The surface this nanobody covers is mostly helical: a stretch where small and hydrophobic side chains lie beside an arginine and a glutamate, together with a neighbouring helix and nearby loops. It belongs to a LuxR-family transcriptional regulator from Xanthomonadaceae.

Target sequence: MPPLRIALVDDHPIVRSGFRQLLEMEPGWTVTAEIGSARELGAWMLGGACDVMVMDLTLPDGDGLVLIRHVLAQRPGLAVVVLSMHDGMLFVQDALSAGARGYVTKRAAPDELVDAIRAVSAGEVYLGTDVRTQGNDGEQGGQEHLLPELTLREAQVFLLLARGHSVARVAATIGISNKTAYAHRANIYQKLQLRSDFQLHELALKRGLVS

Starting nanobody: QVQLQESGGGLVQAGGSLRLSCAASGRTFSIDIMGWYRQAPGKEREFVATIDKDGSTLYADSVKGRFTISRDNAKNTVYLQMNSLKPEDTAVYYCAAIVYPGDSEDYFLPGQLHYWGQGTQVTVSS

Co-folded model of the target and the binder:
């Protein structure tokens, strides 16, 4: 059975070492890279291999959301799990729109990071429980309050379409086939009772998902 | 604009050692990161090690503890000391130089920011 190859991108060596230990307790999982900066990530990308990348949004020399977009431009469909100190829905929306498949707070990571990696390596989207429950407390936020009709993958596709991306651009951004992206759009239209991308954008404006 | 020349490859018995060198010439003042990558027959190019101008290093897990990268900034030369060599280390080893781009996301841009040497063969016999 081939190992799952995991790259850890975080500028705190003690935090990286702790997550390495946690992840390598799983049979068949190997942390193949520990990367502490955007500069090191760029150099590693010239020949590094991983199946899942765990990325902190805050690096000393770069913005993690910007870096996710650049990584995925070079490796469409790479499974990226964001680790962040932030549990606000704007950070979650930005990460999903950049193409990340998982979002887990550093607070929740000891309990949830293994499950997040399993989910994203299987092609699913994973949101940490404290991000979900914050949305259920009646504040603005939480993916279920914003787009409760949709699966997490469908919500990701919706957000990209609402920003004006074509289906082909959406497919390229998140590393799926055009056929699969069209199927997601069809399911979104059916579930939200939409007839056009114009109505999709109108709905996104009404729900505060775009400006 | 930057040229890289590797040397030091060759044939070695398993358990042996080699030292690779890579000298940079041309517009070398802007080189930020130098490193080594390798490609075995029929495989994708593999990251081996990098070192920045301040001496910070990054290694592939498969070579940690056996390989040491070092850099002489005055000579614009990077070295790879390879100890305890295994047959699996057999590959063409490429030197690379990465020029400082002024913005962190530019490290991901292909083309003009990355310079490659022609490669040197390392063969480890069992």
């Amino acid at each position: 059975m081939p190992p799952l190859r995991i790259a850890l991108v975080d500028d705190h060596p003690i935090v990286r070492s702790g997550f390495r230990q946690l992840l390598e307790m799983e049979p068949g999982w190997t942390v193949t890279a520990e990367i502490g900066s955007a500069r090191e990530l760029g150099a590693w990308m010239l020949g590094g291999a991983c199946d899942v990348m765990v990325m902190d949004l805050t690096l000393p020399d770069g913005d993690g959301l910007v870096l996710i977009r650049h990584v995925l431009a070079q490796r469409p469909g790479l499974a990226v799990v964001v680790l962040s100190m932030h549990d606000g829905m704007l950070f979650v929306q930005d990460a999903l729109s950049a193409g990340a498949r998982g979002y887990v707070t550093k607070r929740a990571a000891p309990d949830e990071l293994v499950d997040a990696i399993r989910a994203v390596s299987a092609g699913e989207v994973y949101l940490g429980t404290d991000v979900r429950t914050q949305g259920n407390d009646g504040e603005q936020g939480g993916q279920e309050h914003l787009l409760p009709e949709l699966t997490l993958r469908e919500a990701q596709v919706f957000l990209l379409l609402a920003r004006g991306h074509s289906v082909a651009r959406v497919a390229a951004t998140i590393g799926i086939s055009n056929k699969t992206a069209y199927a997601h759009r069809a399911n979104i239209y059916q579930k939200l009772q939409l007839r056009s991308d114009f109505q999709l954008h109108e709905l996104a404006l009404k729900r505060g998902l775009v400006s | 604009q930057v040229q890289l020349q590797e040397s030091g490859g060759g044939l070695v018995q398993a358990g042996g050692s080699l030292r690779l060198s890579c000298a940079a010439s041309g517009r070398t003042f802007s080189i930020d990161i130098m490193g080594w990558y390798r490609q075995a027959p029929g495989k994708e190019r593999e990251f081996v090690a990098t070192i920045d101008k301040d001496g910070s290093t990054l290694y592939a897990d498969s070579v940690k503890g056996r390989f040491t990268i070092s850099r002489d900034n005055a000579k614009n030369t990077v070295y790879l000391q390879m100890n305890s060599l295994k047959p699996e280390d057999t590959a063409v080893y490429y030197c690379a130089a990465i020029v400082y781009p002024g913005d962190s996301e530019d490290y991901f841009l292909p083309g003009q920011l990355h310079y490659w040497g022609q490669g040197t063969q390392v063969t480890v016999s069992s």

Every structure and every verdict on binding here comes from computation, not measurement. Residues are numbered sequentially along each chain, with no antibody numbering scheme. Each round makes changes to the best binder so far, called the reference, and is judged against it.

Q: What do I33W and D52E do together? Binder Ile33, in CDR1, rests against target Arg39 and Ala43, while Asp52, in CDR2, forms a salt bridge with that arginine.

A: They bring a large predicted loss, and no reliable pose emerges. Both side chains grow, so crowding around target Arg39 is plausible, though neither change can be blamed alone.

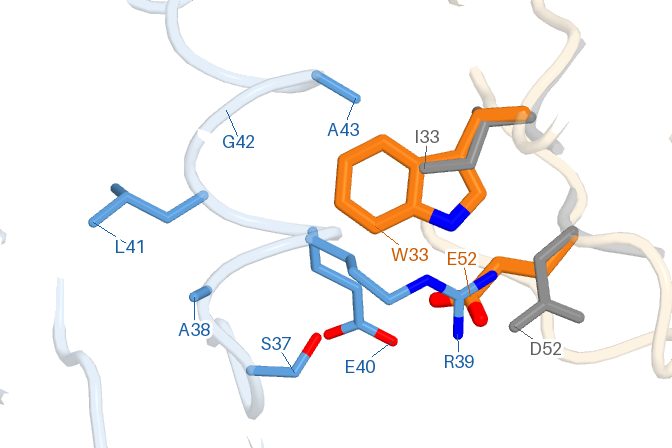
I33W and D52E are overlaid on the reference pose near target Arg39 and Ala43, with old side chains gray, new ones orange and target residues blue. Each close-up shows one of several predicted models, with close polar atoms joined by dashes; the description keeps to bonds found in a majority of the models.

Q: How does I33Y fare with Y107D? Binder Ile33 touches target Arg39 and Ala43, and Tyr107, in CDR3, lies against the same arginine.

A: Predicted binding is far weaker, with no dependable model of the complex. An aspartate might seem a natural partner for arginine, but it removes a broad ring surface, and tyrosine may be too bulky at binder position 33.

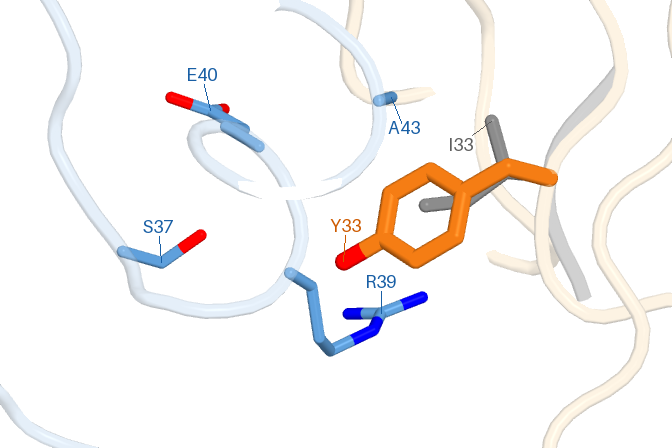
I33Y is laid onto the reference pose beside target Arg39, Glu40 and Ala43.

Q: What follows from S56D alone? Ser56, in CDR2, makes a hydrogen bond to target Glu40.

A: Predicted affinity is about the same, and the change is not kept. The aspartate has no lasting contact, while binder Leu58 reaches target Ile35 and binder Tyr100 engages target Arg39. The serine's bond may be dispensable, or these contacts may compensate.

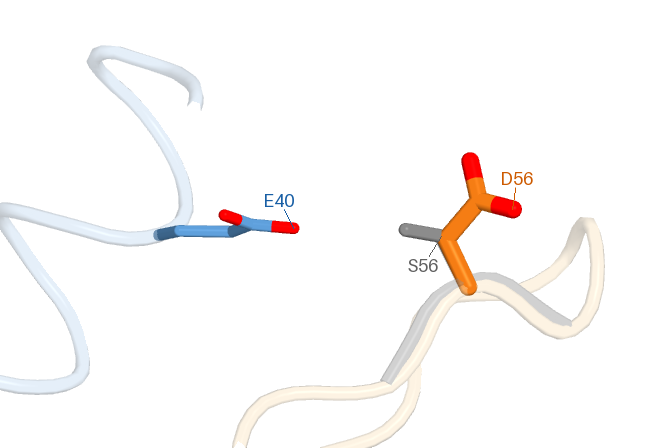
S56D appears near target Glu40, with the old binder laid onto the new pose.

Q: What about I33T with S56G? Binder Ile33 leans on target Arg39 and Ala43, and binder Ser56 hydrogen-bonds to target Glu40.

A: The predicted loss is large, and the binder cannot be placed with confidence. Threonine offers less hydrophobic surface than isoleucine, and glycine may loosen CDR2; either could contribute.

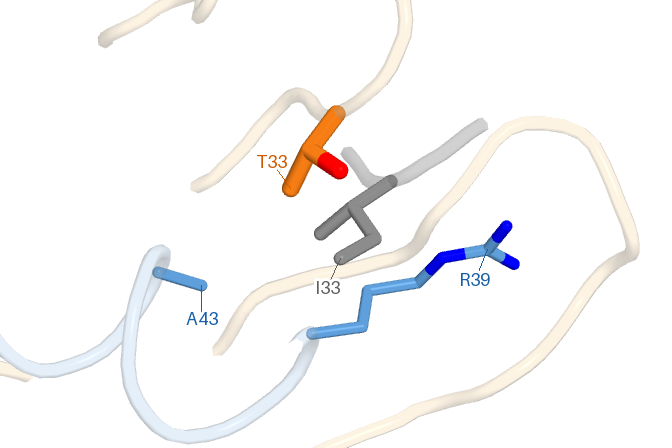
I33T is shown with target Arg39 and Ala43.

Q: How do T50Y and L58M, both in CDR2, compare with the reference? Binder Thr50 only grazes target Ala43, and binder Leu58 lies against target Glu40.

A: Predicted affinity is much lower, and the pose is uncertain. There may be too little room for a tyrosine facing target Ala43, although the methionine's effect cannot be separated out.

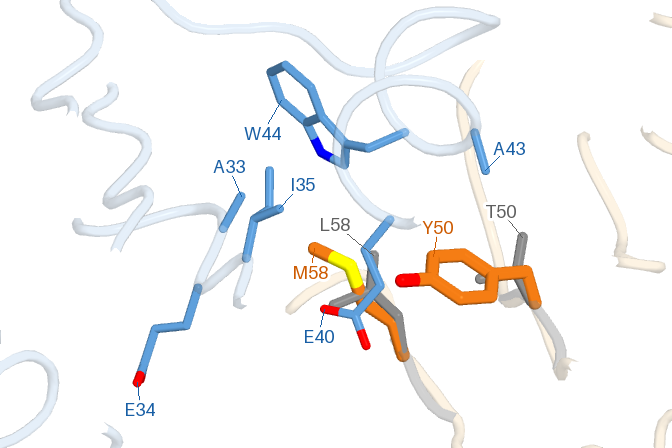
T50Y and L58M are overlaid on the reference pose near target Glu40, Ala43 and Trp44.

Q: And T50L with L58E? Again the binder's threonine brushes target Ala43, and its leucine touches target Glu40.

A: This round also gives a large predicted loss without a settled pose. A glutamate beside target Glu40 could be repelled, and the larger side chain at binder position 50 could crowd the helix.

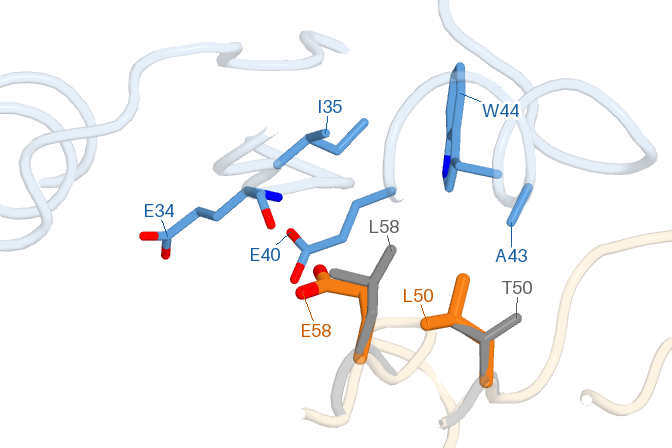
T50L and L58E are laid onto the reference pose by target Ile35, Glu40 and Ala43.

Q: What happens with I98E and F108D in CDR3? Binder Ile98 contacts target Ala43 and Leu46. Binder Phe108 nestles among target Leu41, Gly42, Leu67, His70 and Val71, and its backbone hydrogen-bonds to target Gln74.

A: Predicted binding is much weaker, and no trustworthy pose results. Burying a charge against target Ala43 and Leu46 is likely to be costly, but this pair does not reveal what either change does alone.

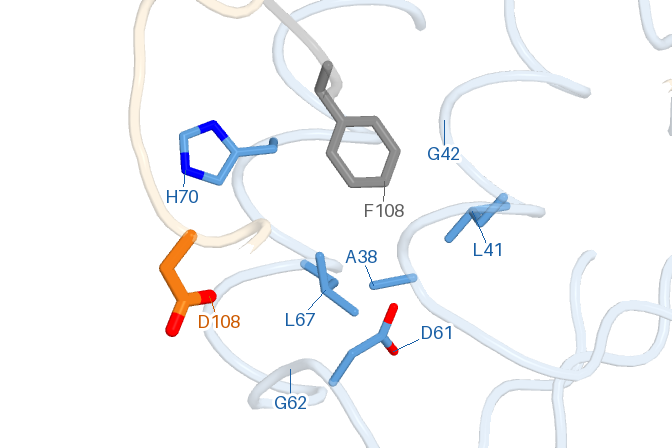
F108D is overlaid on the reference pose among target Leu41, Gly42, Leu67 and His70.

Q: Where do L58Y and L109Q lead? Binder Leu58 sits against target Glu40, and Leu109, in CDR3, makes only glancing contact with target Gln74.

A: They lead to a large predicted loss, with the complex left uncertain. The tyrosine may fit poorly, or glutamine may deprive CDR3 of a useful hydrophobic side chain.

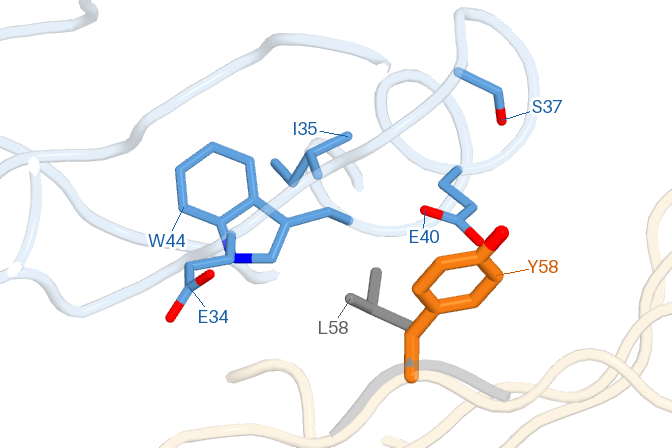
L58Y is laid onto the reference pose near target Ile35, Glu40 and Trp44.

Q: What is the effect of Y107E with F108Q? Binder Tyr107 lies on target Arg39, while binder Phe108 spans both target helices, from Leu41 and Gly42 to Leu67, His70 and Val71.

A: Predicted affinity is far lower, and there is no reliable pose to inspect. Losing adjacent rings together may remove too much packing, or an acidic residue may be unsuitable at binder position 107.

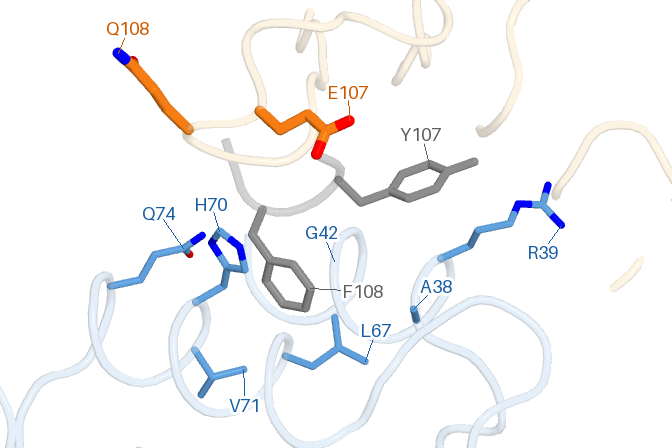
Y107E and F108Q are overlaid on the reference pose near target Arg39, Leu67 and His70.

Q: How does the starting design respond to P101E and F108H? Pro101, in CDR3, has no persistent target contact, whereas binder Phe108 sits in the largely hydrophobic patch around target Leu67.

A: The result is a large predicted gain, and this variant becomes the reference. Binder Glu101 has no steady partner, and binder His108 merely skims target Asp61. Elsewhere, binder Leu58 meets target Trp44 and binder Tyr100 meets target Arg39. The changed residues' contacts do not explain the gain; CDR3 may settle differently.

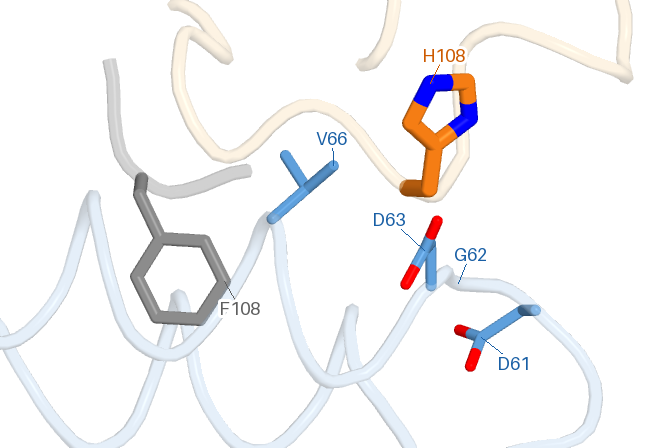
F108H appears near target Asp61, Gly62 and Val66, with the old binder laid onto the new pose.

Q: What do S56Y and Q112T do to this reference? Binder Ser56 now scarcely reaches target Glu40, and Gln112, in CDR3, lightly touches target Gly42 and Ala43.

A: Predicted binding is far weaker, with no convincing pose. Such light contacts explain little, though tyrosine may be too large or threonine too short for its site.

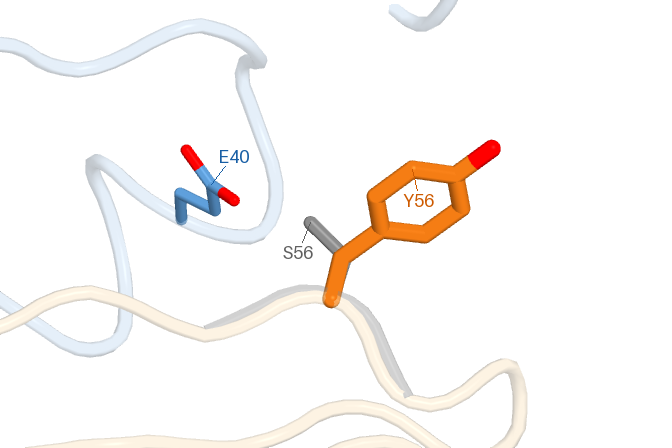
S56Y is laid onto the reference pose beside target Glu40.

Q: What does H108D do by itself? The binder's histidine has only marginal contact with target Asp61.

A: Predicted affinity is higher, and the change is carried forward. Binder Asp108 just brushes target His70, but binder Asp106 now rests on target Gly62. Binder Tyr107 adds contact with target Ala38 and a backbone-to-backbone hydrogen bond with target Asp61, while binder Tyr100 leaves target Arg39. The aspartate may help its neighbours seat. Its success also casts suspicion on I98E in the earlier pairing, though the background differs.

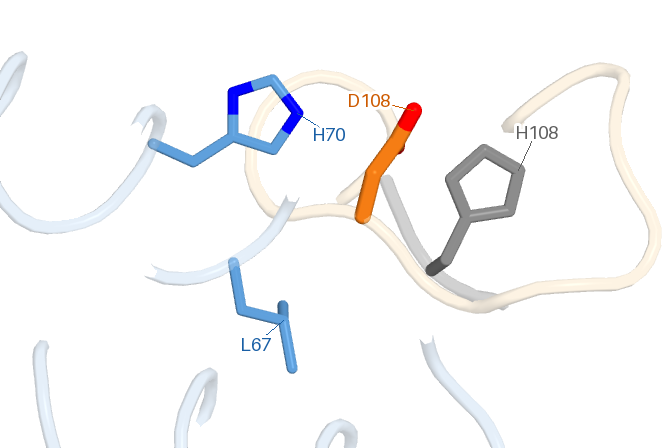
H108D appears near target Leu67 and His70, with the old binder laid onto the new pose.

Q: What comes of Y107P? Binder Tyr107 touches target Ala38 and Arg39 and shares a backbone hydrogen bond with target Asp61.

A: Predicted binding is essentially unchanged, so the reference stays. Proline keeps contact with target Arg39 but loses the backbone bond, and binder Asp106 and Leu109 lose packing. Binder Tyr100 gains hydrogen bonds to the target backbone at Arg39 and Ala43, which may offset this.

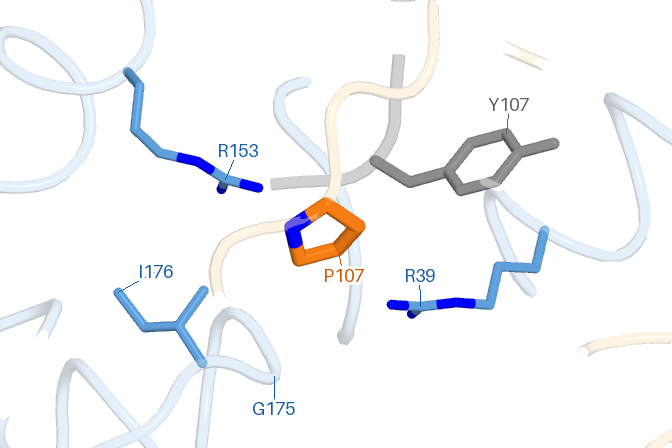
Y107P is shown with target Arg39, Arg153, Gly175 and Ile176, with the old binder laid onto the new pose.

Q: How do I98Y and Q112L fare? Binder Ile98 lies against target Ala43 and Leu46, and binder Gln112 now rests on target Gly42 and hydrogen-bonds to its backbone.

A: A large predicted loss follows, leaving no dependable pose. Leucine's side chain cannot make that bond, and tyrosine may overfill the isoleucine's space. Either could be responsible.

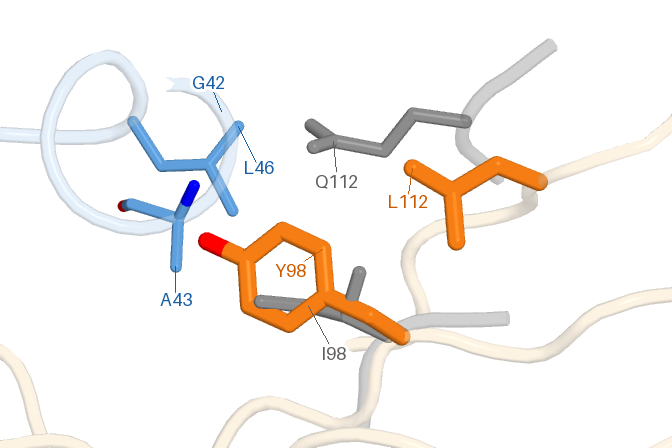
I98Y and Q112L are overlaid on the reference pose by target Gly42, Ala43 and Leu46.

Q: What about D106L? Asp106, in CDR3, sits against Gly62 in a target loop.

A: Predicted affinity holds about level, and the change is not adopted. Leucine touches both target Asp61 and Gly62, suggesting that this contact does not require a charge.

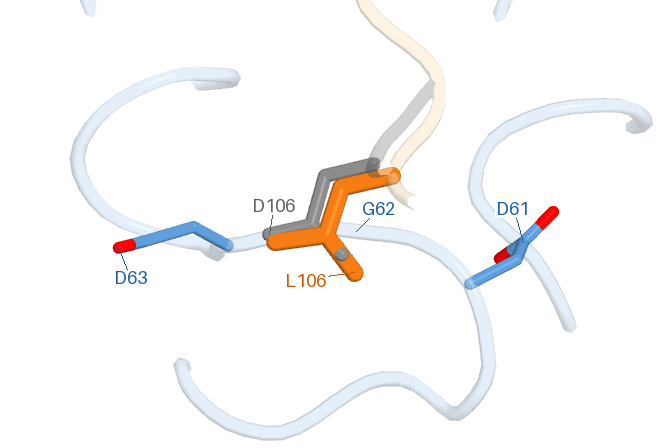
D106L is shown beside target Asp61, Gly62 and Asp63.

Q: How does S56H compare? Binder Ser56 is only in faint contact with target Glu40.

A: There is no clear predicted gain or loss, and the reference stands. Histidine's contact is equally faint. Binder Tyr100 gains bonds to the target backbone, while binder Asp32 loses its salt bridge to target Arg39 and binder Asp106 and Leu109 shed some packing. These shifts may cancel out.

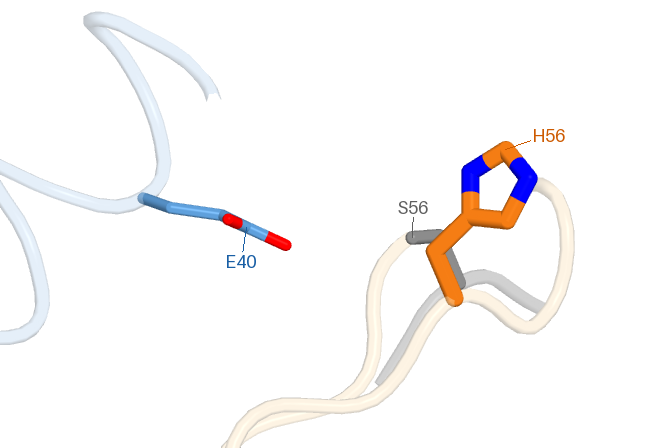
S56H is shown next to target Glu40.

Q: What results from I33L with P110E? Binder Ile33 contacts target Arg39 and Ala43, and Pro110, in CDR3, lies against target His70.

A: Predicted binding is stronger, and both changes enter the reference. The leucine retains target Arg39, and the glutamate retains target His70. That histidine also gains packing from binder Asp108 and a hydrogen bond with the backbone of binder Leu109. Binder Thr50 closes on target Ala43, although binder Asp32 loses its salt bridge. A closer fit around the histidine may explain the gain, but neither change earns sole credit.

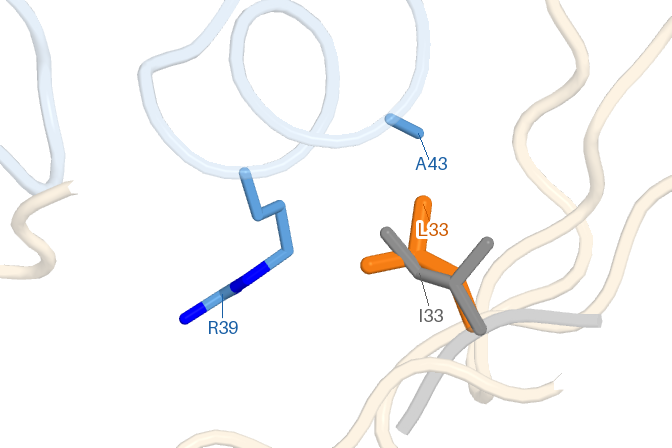
I33L is shown with target Arg39 and Ala43.

Q: What do D106E and L109A do? Binder Asp106 touches target Gly62. Binder Leu109 lies against target Gly42, His70 and Val71, with its backbone bonded to the histidine.

A: Predicted affinity is lower, so neither is kept. The glutamate only grazes target Arg39 and Asp61, and the alanine contacts just target His70. Binder Thr50, Asp108 and Glu110 lose packing, while binder Tyr100 and Tyr107 gain some. Shortening the leucine plausibly removes a bridge between the helices, though D106E may contribute.

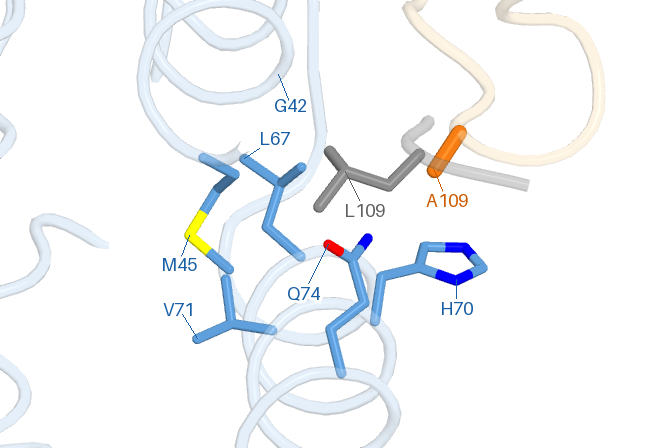
L109A is shown among target Gly42, Leu67, His70 and Val71.

The best design overall carries I33L, P101E, F108D and P110E. Its predicted binding is far stronger than that of the start, and its interface is modelled with confidence.

Final sequence: QVQLQESGGGLVQAGGSLRLSCAASGRTFSIDLMGWYRQAPGKEREFVATIDKDGSTLYADSVKGRFTISRDNAKNTVYLQMNSLKPEDTAVYYCAAIVYEGDSEDYDLEGQLHYWGQGTQVTVSS

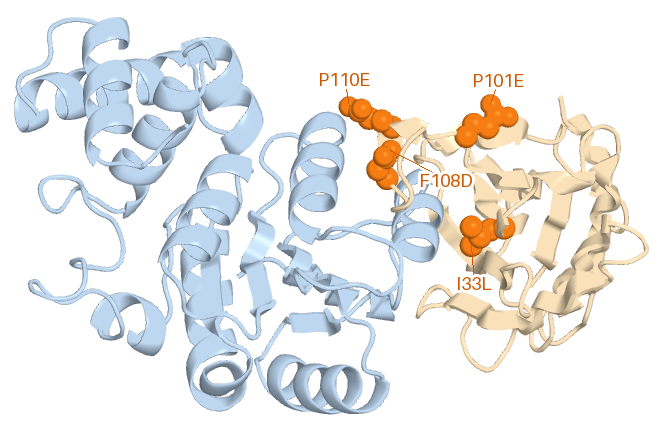
The whole final complex has the target in pale blue and the binder in pale orange, with the side chains of I33L, P101E, F108D and P110E as orange spheres.

The predictions favor a binder that covers target Ala43, Trp44 and Leu46 with hydrophobic side chains. Framework Tyr37, Phe47 and Trp116 do this alongside CDR3 Ile98 and His114, while binder Tyr37, Arg45 and Phe47 hydrogen-bond to the target backbone. Of these, only Ile98 is varied, so the case for the rest is structural. Around target Arg39 and Glu40, the favored binder has leucines at 33 and 58, a compact threonine at 50, and tyrosine or proline at 107.

In CDR3, the predictions favor Leu109 spanning the helices, Gln112 bonding to target Gly42, and acidic residues at 108 and 110 beside target His70, with Glu101 in the background. Only aspartate replacing histidine at 108 shows a predicted gain in isolation. Binder positions 56 and 106 tolerate the single changes tried.

The warnings all come from paired changes and are therefore tentative. On the binder, the predictions argue against aromatic rings at 33, 50, 58 and 98, negative charges at 58, 98 and 107, a small polar residue at 33, and giving up Leu109 or Gln112.